# Side-chain chemistry at a minibinder–globin interface

Target, the globin-2 B chain of *Anadara inaequivalvis*: SKVAELANAVVSNADQKDLLRMSWGVLSVDMEGTGLMLMANLFKTSPSAKGKFARLGDVSAGKDNSKLRGHSITLMYALQNFVDALDDVERLKCVVEKFAVNHINRQISADEFGEIVGPLRQTLKARMGNYFDEDTVSAWASLVAVVQASL

Starting binder, an 82-residue minibinder: MLSREEAESFNEFGRKALAGVRKVLADPEATPQERAALEGLERSLERFLASEPRDPARGEKVKRLKRRYAGLRELFGVSKLQ

Folding the sequences together gives this model.
Amino acid sequence: SKVAELANAVVSNADQKDLLRMSWGVLSVDMEGTGLMLMANLFKTSPSAKGKFARLGDVSAGKDNSKLRGHSITLMYALQNFVDALDDVERLKCVVEKFAVNHINRQISADEFGEIVGPLRQTLKARMGNYFDEDTVSAWASLVAVVQASL
Amino acid sequence: MLSREEAESFNEFGRKALAGVRKVLADPEATPQERAALEGLERSLERFLASEPRDPARGEKVKRLKRRYAGLRELFGVSKLQ
């Protein structure tokens, strides 16, 4: 399947896995803050995504919107699960597919989910400083592609 | 192919960087986030040192590794990672 093919490509690419792990160490210093930053960046570039989150209340309130905080933290723990699965293709498929089911139920398409790559790039720039490079973004895009294939 | 002098210079960087990373990883006070980032760099340096020393592609890899080393040093503090 395409999901299996893409998951195997991630698991077998040692350089990308190192980039994912190194960057995740930086991003996860502040799980909630980074998650809120990622969501804020998404809302700046995707009116469609912002509209889909409107039922959580005022999403521009950031940390003061408890439902948005909850979603942001949940997203970061999902990313943690993906990173923790990078040496086990079957585990990676399992956690991605479970995550994808939740997004299918909210009618988020593969293309809509892919919109997160730009906001993730901006979040990586903000958190990583001199450590940031485009190879890291490509590594995260490869992981996002596995999720997209599950949707 | 890289010259002999270039290849040796890149190996010297790799060995010194790896030793520095390992010294910090041996510190029991390193946080889980610091450990994850430094272990990733450790593995990258190990693969670099295991690769063909005169491979021209090493020039770009060394630039990336130096940037990553300097960036982690800046982010996590300078006193432990030299």

The site spanned two parts of the target. A helical stretch offered acidic Asp15 and Asp18, then nonpolar Leu19, Met22, Val26 and Val29. A neighbouring loop and the adjoining helix offered Tyr131, Asp133 and Asp135. Binder helix 2 lay along the first stretch, while helix 3 reached both regions.

Every structure and effect described here was predicted, and none was measured. Each mutant was compared with the reference, meaning the best design up to that point.

## 1. p.Gly40Asn

The edit p.Gly40Asn was predicted to weaken binding. In helix 2, binder Gly40 had only grazed target Asp18 and Met22, and with asparagine the binder could not be placed reliably. A larger polar side chain may have been hard to accommodate so near the target, but there were no trustworthy new contacts to confirm this.

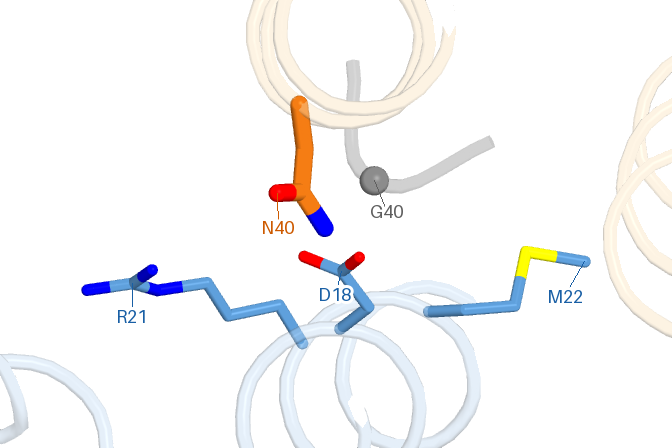
The p.Gly40Asn edit beside target Asp18, Arg21 and Met22, with the old residue in gray, the new in orange and target residues in blue. The close-ups each come from a single predicted structure, whose polar contacts are dashed; the text goes by what most predictions agree on, which may be fewer bonds.

## 2. p.Glu74Ser

With p.Glu74Ser, predicted binding stayed about the same. Binder Glu74, in helix 3, had brushed target Asn130, whereas serine made no lasting contact. Elsewhere, binder Arg43 gained a salt bridge to target Asp18 and binder Arg68 lost one to target Asp133, among other shifts that may have offset each other. The edit was not kept.

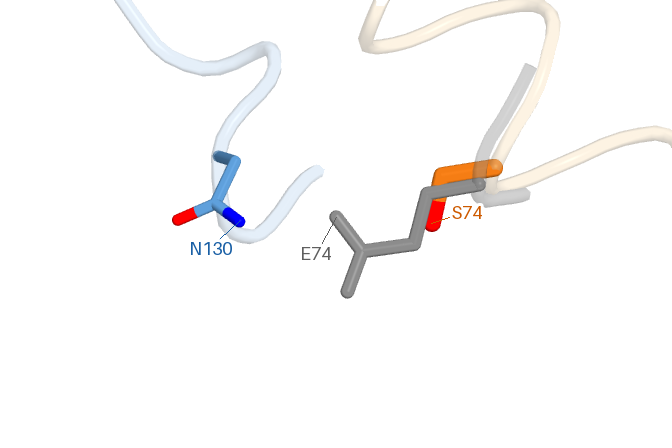
The p.Glu74Ser edit near target Asn130.

## 3. p.Gly40Ala

Introducing p.Gly40Ala left the design level with the reference by the score. The added methyl group rested against target Asp18, Arg21 and Met22, and binder Arg43 gained a salt bridge to Asp18. However, binder Arg47 lost its hydrogen bond to the backbone of target Ala14, and binder Leu75 moved from target Val26 to Tyr131. Extra local contact brought no net benefit, so glycine stayed.

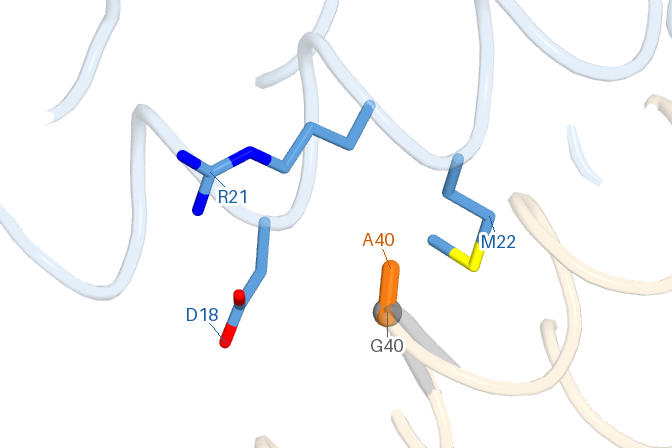
The p.Gly40Ala edit with target Asp18, Arg21 and Met22.

## 4. p.Arg47His

The p.Arg47His mutant was inferior by the score. From helix 2, binder Arg47 had formed salt bridges with target Asp15 and Asp18, and had both touched target Ala14 and hydrogen-bonded to its backbone. The mutant gave no dependable binding geometry. Histidine is shorter and mostly neutral, so it probably could not serve both carboxylates.

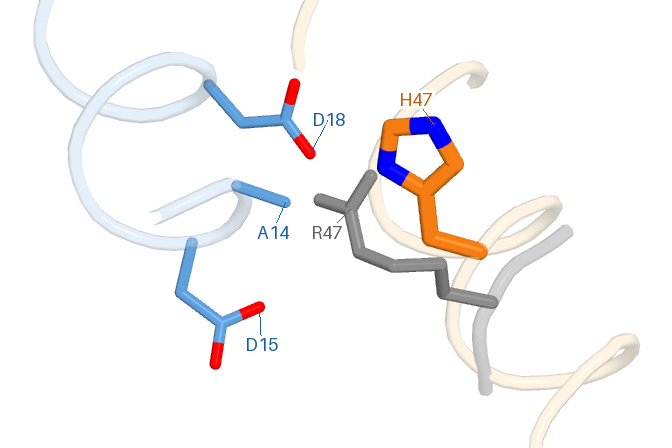
The p.Arg47His edit beside target Ala14, Asp15 and Asp18.

## 5. p.Gln33Leu

The edit p.Gln33Leu was predicted to diminish binding. Binder Gln33, in helix 2, had lain against target Gly25, Ser28 and Val29. With leucine, the arrangement of the complex became uncertain. Its branched, nonpolar end may have suited this partly polar patch less well than glutamine's flexible chain and amide.

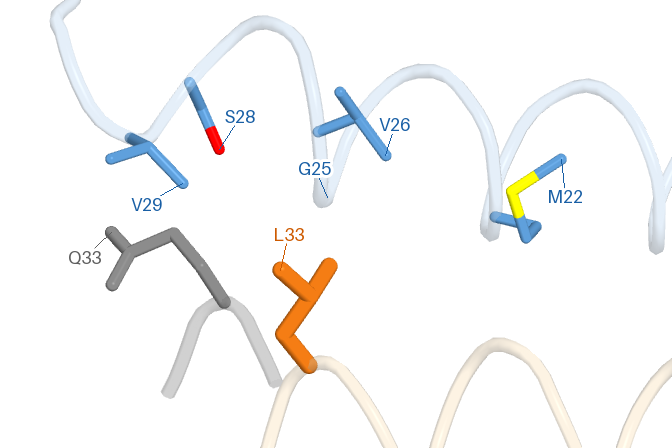
The p.Gln33Leu edit among target Met22, Gly25, Val26, Ser28 and Val29.

## 6. p.Arg67His

The modelled interface improved with p.Arg67His, and this mutant became the reference. Binder Arg67, in helix 3, had made a salt bridge with target Asp133. Histidine instead leaned against target Tyr131 and hydrogen-bonded to its backbone. Binder Leu41 also gained contact with target Met22, and binder Arg68 a salt bridge with target Asp135, although binder Arg47 lost its hydrogen bond to target Ala14. Together, the gains apparently outweighed the lost bonds.

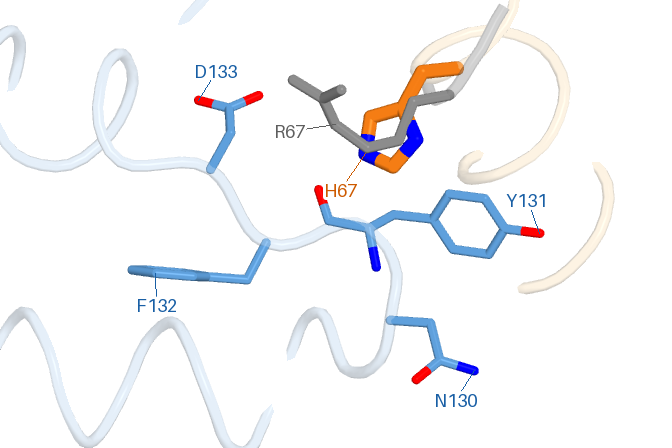
The p.Arg67His edit beside target Asn130, Tyr131, Phe132 and Asp133.

## 7. p.Gly40Ala

On the His67 reference, p.Gly40Ala was predicted to weaken binding. Alanine again met target Asp18, Arg21 and Met22. Binder His67 gained a hydrogen bond to the backbone of target Phe132, and binder Phe76 reached target Gly25, but binder Leu41 lost its new contact with Met22. The methyl may have disturbed its neighbour's packing, and it was not retained.

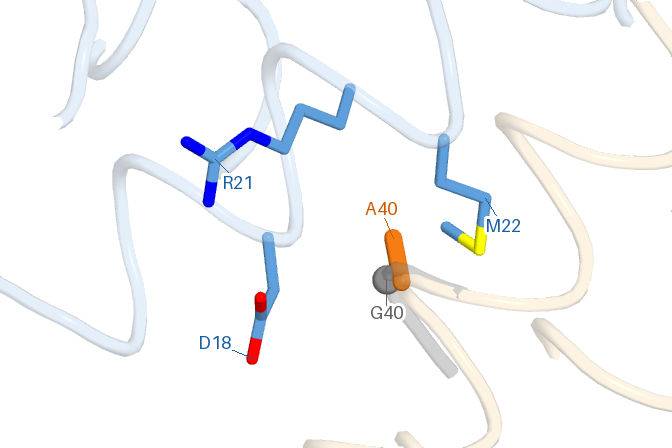
The p.Gly40Ala edit facing target Asp18, Arg21 and Met22.

## 8. p.Ala70Met

The edit p.Ala70Met made no clear difference to predicted binding. At this helix 3 position, both alanine and methionine touched target Tyr131. The longer chain found no new partner, while binder His67 lost its hydrogen bond and binder Arg68 lost contact with target Leu19 and Asp135. The contacts did not explain why those losses cost so little. Alanine stayed.

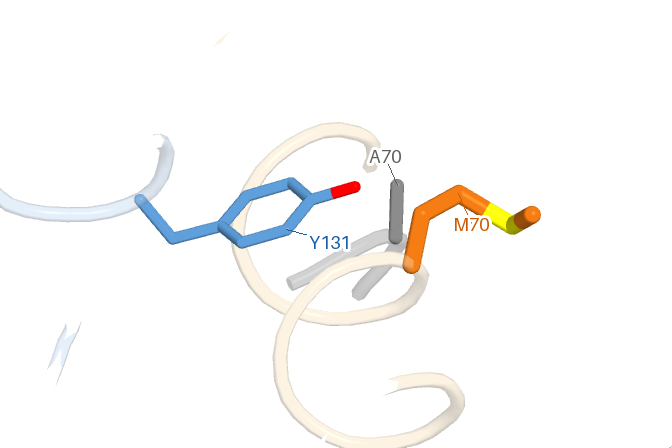
The p.Ala70Met edit next to target Tyr131.

## 9. p.Ala36Leu

The edit p.Ala36Leu was predicted to boost binding greatly, and it joined His67 in the reference. Binder Ala36, in helix 2, had scarcely reached target Arg21, Met22 and Gly25. Leucine settled against target Arg21 and Trp24, with no contacts changing elsewhere. A tryptophan ring and the hydrocarbon stem of an arginine both offer nonpolar surface, so covering them with a longer aliphatic side chain probably accounted for the gain.

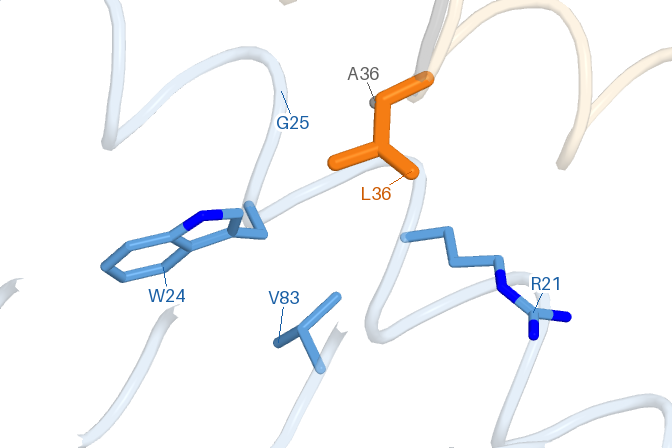
The p.Ala36Leu edit with target Arg21, Trp24, Gly25 and Val83.

## 10. p.Ala19Gly

By the score, p.Ala19Gly was about equal to the reference. Binder position 19 lay in helix 1, where neither residue held any contact with the target. A salt bridge between binder Arg43 and target Asp87 disappeared without evident cost. Glycine generally makes helices less stable, but no clear penalty emerged here. The reference kept alanine.

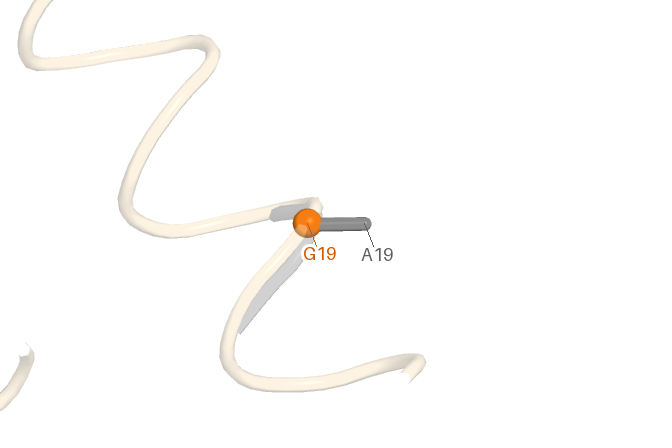
The p.Ala19Gly edit, with no target residue near enough to be drawn.

## 11. p.Ala70Met

Repeated with Leu36 present, p.Ala70Met again left predicted binding essentially unchanged. Methionine only skimmed target Tyr131, against which alanine had packed, and binder Phe76 gained contact with target Gly25. Added bulk seemed to offer little where it covered no new target residue, and the edit was set aside.

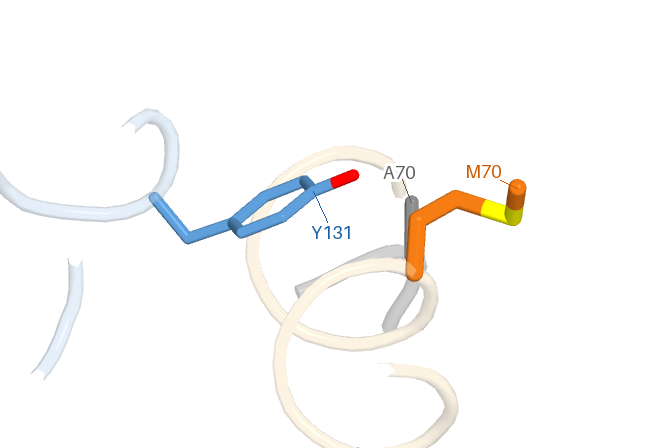
The p.Ala70Met edit alongside target Tyr131.

## 12. p.His67Ile

The modelled interface neither improved nor deteriorated appreciably with p.His67Ile. Isoleucine preserved the packing against target Tyr131 but could not hydrogen-bond to its backbone. This suggested that the hydrogen bond was dispensable as long as the tyrosine remained covered. His67 stayed in the reference.

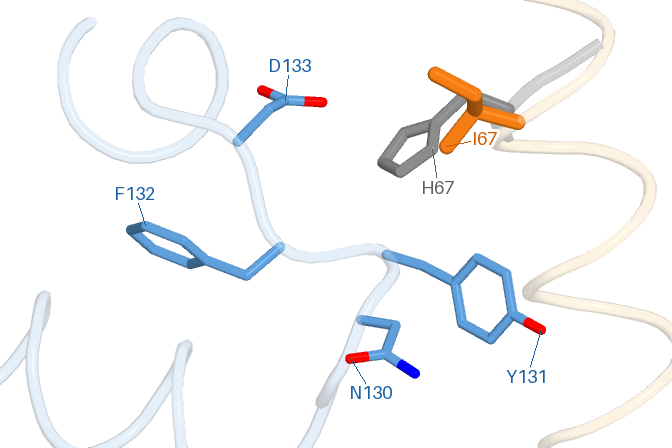
The p.His67Ile edit near target Asn130, Tyr131, Phe132 and Asp133.

## 13. p.Arg68Ile

With p.Arg68Ile, the modelled interface deteriorated sharply. Binder Arg68, in helix 3, had done two jobs, packing against target Leu19 and Met22 and forming salt bridges with target Asp133 and Asp135. Isoleucine kept only the Met22 contact, and binder Gln33 also lost its hold on target Gly25 and Ser28. Arginine's long stem and charged tip probably suited this meeting of nonpolar and acidic surfaces, and the few contacts gained elsewhere did not compensate.

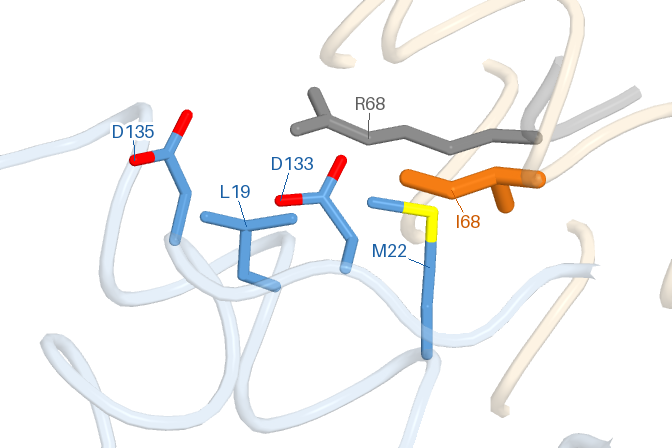
The p.Arg68Ile edit among target Leu19, Met22, Asp133 and Asp135.

## 14. p.Gly71Leu

The p.Gly71Leu mutant was far inferior by the score. Binder Gly71, in helix 3, had made only glancing contact with target Tyr131, while leucine pressed against both Met128 and Tyr131. Other contacts formed too, but the losses included binder Leu41's packing with target Met22 and the hydrogen bond from the backbone of binder Ser44 to target Asp18. Glycine may have permitted a close approach that leucine obstructed, shifting helix 2 as well.

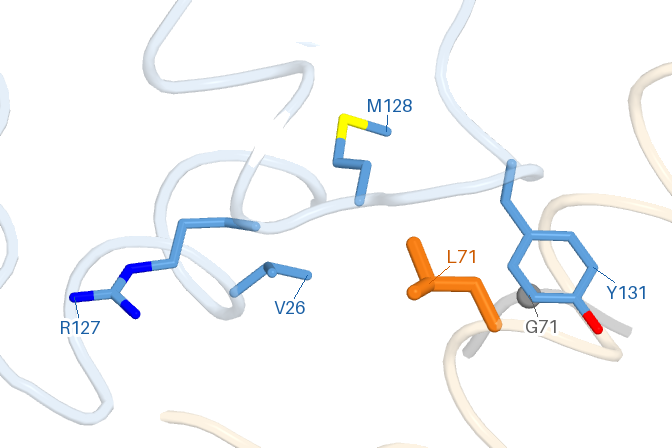
The p.Gly71Leu edit with target Val26, Arg127, Met128 and Tyr131.

## 15. p.Arg64His

Predicted binding held steady with p.Arg64His, which was not adopted. Binder Arg64, in helix 3, had formed a salt bridge with target Asp135, a residue that histidine hardly reached. Binder Phe76 gained contact with target Gly25. The bridge may have been expendable because binder Arg68 also paired with Asp135.

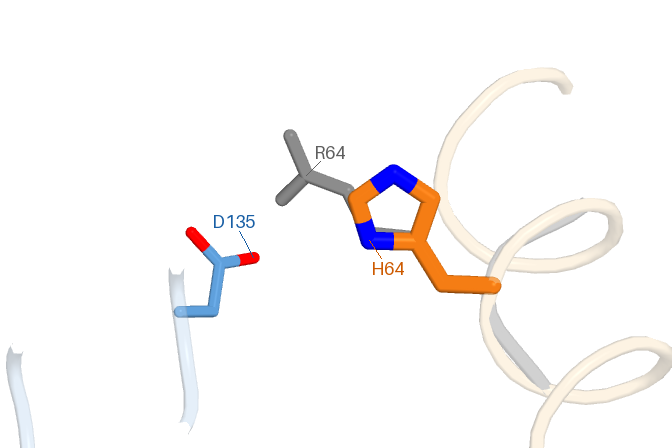
The p.Arg64His edit beside target Asp135.

## 16. p.His67Arg

The reversion p.His67Arg was comparable to the reference by the score, so histidine remained. This time arginine lay against target Tyr131 and Asp133 and hydrogen-bonded to the backbone of target Phe132. In the starting design it had lacked the tyrosine contact. Histidine, isoleucine and arginine thus fared alike when each touched Tyr131, suggesting that this packing mattered more than residue identity.

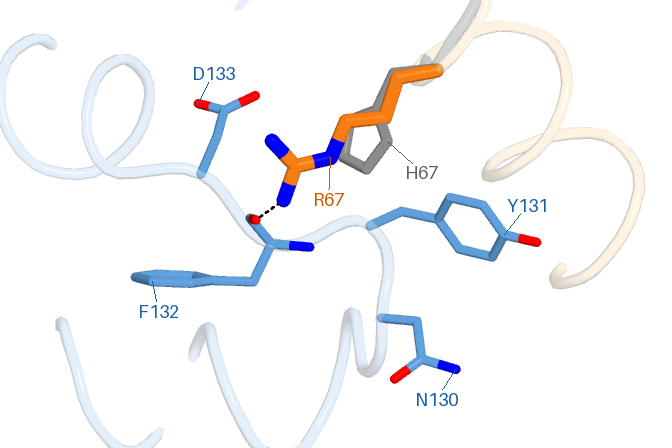
The p.His67Arg edit with target Asn130, Tyr131, Phe132 and Asp133.

## 17. p.Arg68Leu

The edit p.Arg68Leu was predicted to weaken binding severely. Leucine preserved contact with both target Leu19 and Met22 but lost the salt bridges to Asp133 and Asp135. Among other shifts, binder Phe76 left target Val29. Since neither isoleucine nor leucine could stand in for arginine, its positive charge appeared to be the missing feature.

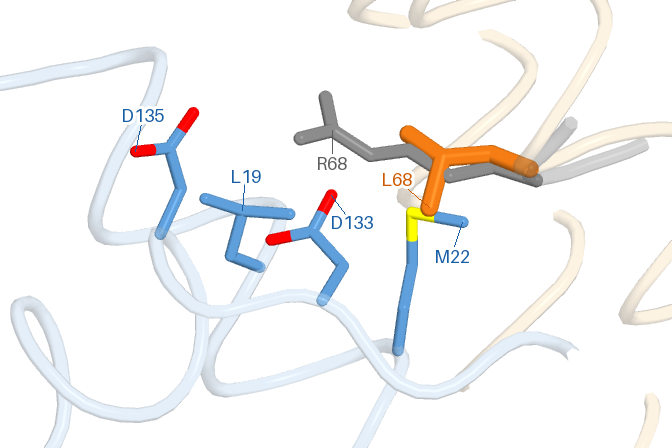
The p.Arg68Leu edit amid target Leu19, Met22, Asp133 and Asp135.

## 18. p.Gly40Ala

With Leu36 and His67 both present, p.Gly40Ala was predicted to strengthen binding and was carried forward. Alanine fitted against target Asp18 and Arg21, which glycine had only grazed. Binder Arg43 switched its salt bridge from target Asp87 to Asp18, and binder Phe76 gained contact with target Gly25.

The same edit had earlier been neutral and then harmful. Here alanine did not pack against target Met22, and binder Leu41 kept that contact. Leu36, the only sequence difference from mutant 7, may have seated helix 2 so that the methyl fitted.

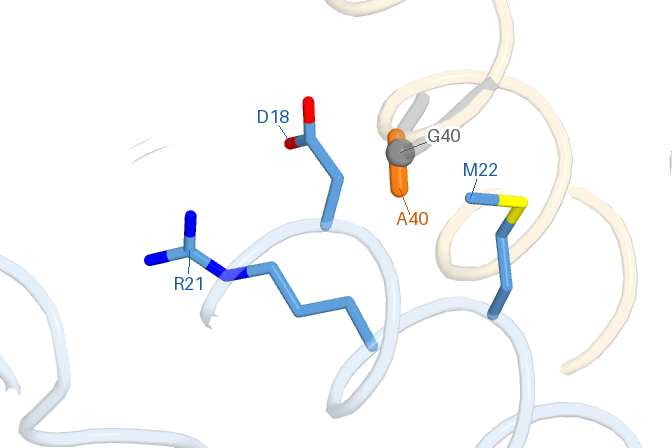
The p.Gly40Ala edit next to target Asp18, Arg21 and Met22.

## 19. p.Glu60Asp

The edit p.Glu60Asp had no appreciable effect on predicted binding and was not kept. Neither acid at this helix 3 position engaged the target consistently. Binder His67 gained a hydrogen bond to the backbone of target Asn130, while binder Ser44 lost its backbone bond to target Asp18 and binder Phe76 left target Gly25. Shortening a side chain outside the interface, with its charge preserved, seemed to matter little.

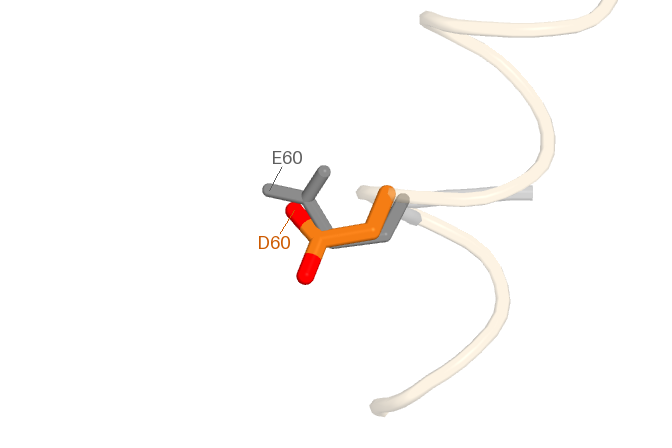
The p.Glu60Asp edit, with no target residue close enough to show.

## What the predictions favored

The best design was mutant 18, p.Ala36Leu/p.Gly40Ala/p.Arg67His. It was far superior to the start by the score, and its interface was modelled with confidence.

Final binder: MLSREEAESFNEFGRKALAGVRKVLADPEATPQERLALEALERSLERFLASEPRDPARGEKVKRLKHRYAGLRELFGVSKLQ

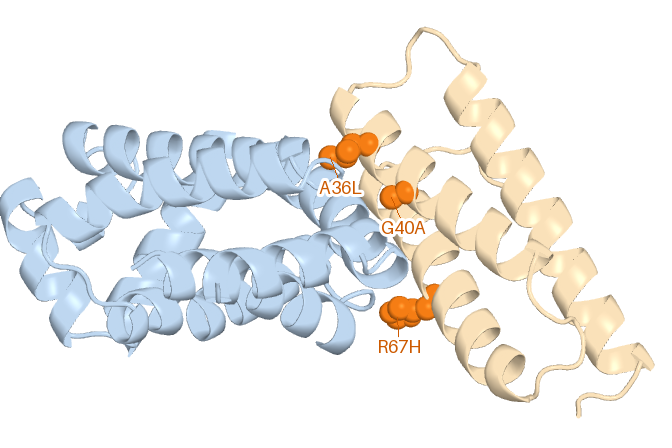
The final complex, with the target in pale blue, the binder in pale orange and the side chains that differ from the start as orange spheres.

On binder helix 2, the predictions favored leucine at position 36 to cover target Arg21 and Trp24, arginine at 47 for target Asp15 and Asp18, and glutamine at 33 against target Gly25, Ser28 and Val29. Position 40 suited a small residue, with alanine helping only once Leu36 was present. Binder Ala37 and Leu41 covered target Met22, and binder Arg43 and Ser44 engaged target Asp18, though these four were never edited.

On helix 3, the predictions favored arginine at 68 to join the target's nonpolar patch to Asp133 and Asp135, glycine at 71, and a side chain at 67 that packed against target Tyr131. Binder Leu72, Leu75 and Phe76, also unedited, supplied further nonpolar contact. Binder positions 19, 60, 64, 70 and 74 tolerated the replacements tried.

The changes to avoid, by these predictions, were aliphatic replacements for binder Arg68, histidine at 47, leucine at 33 or 71, and asparagine at 40.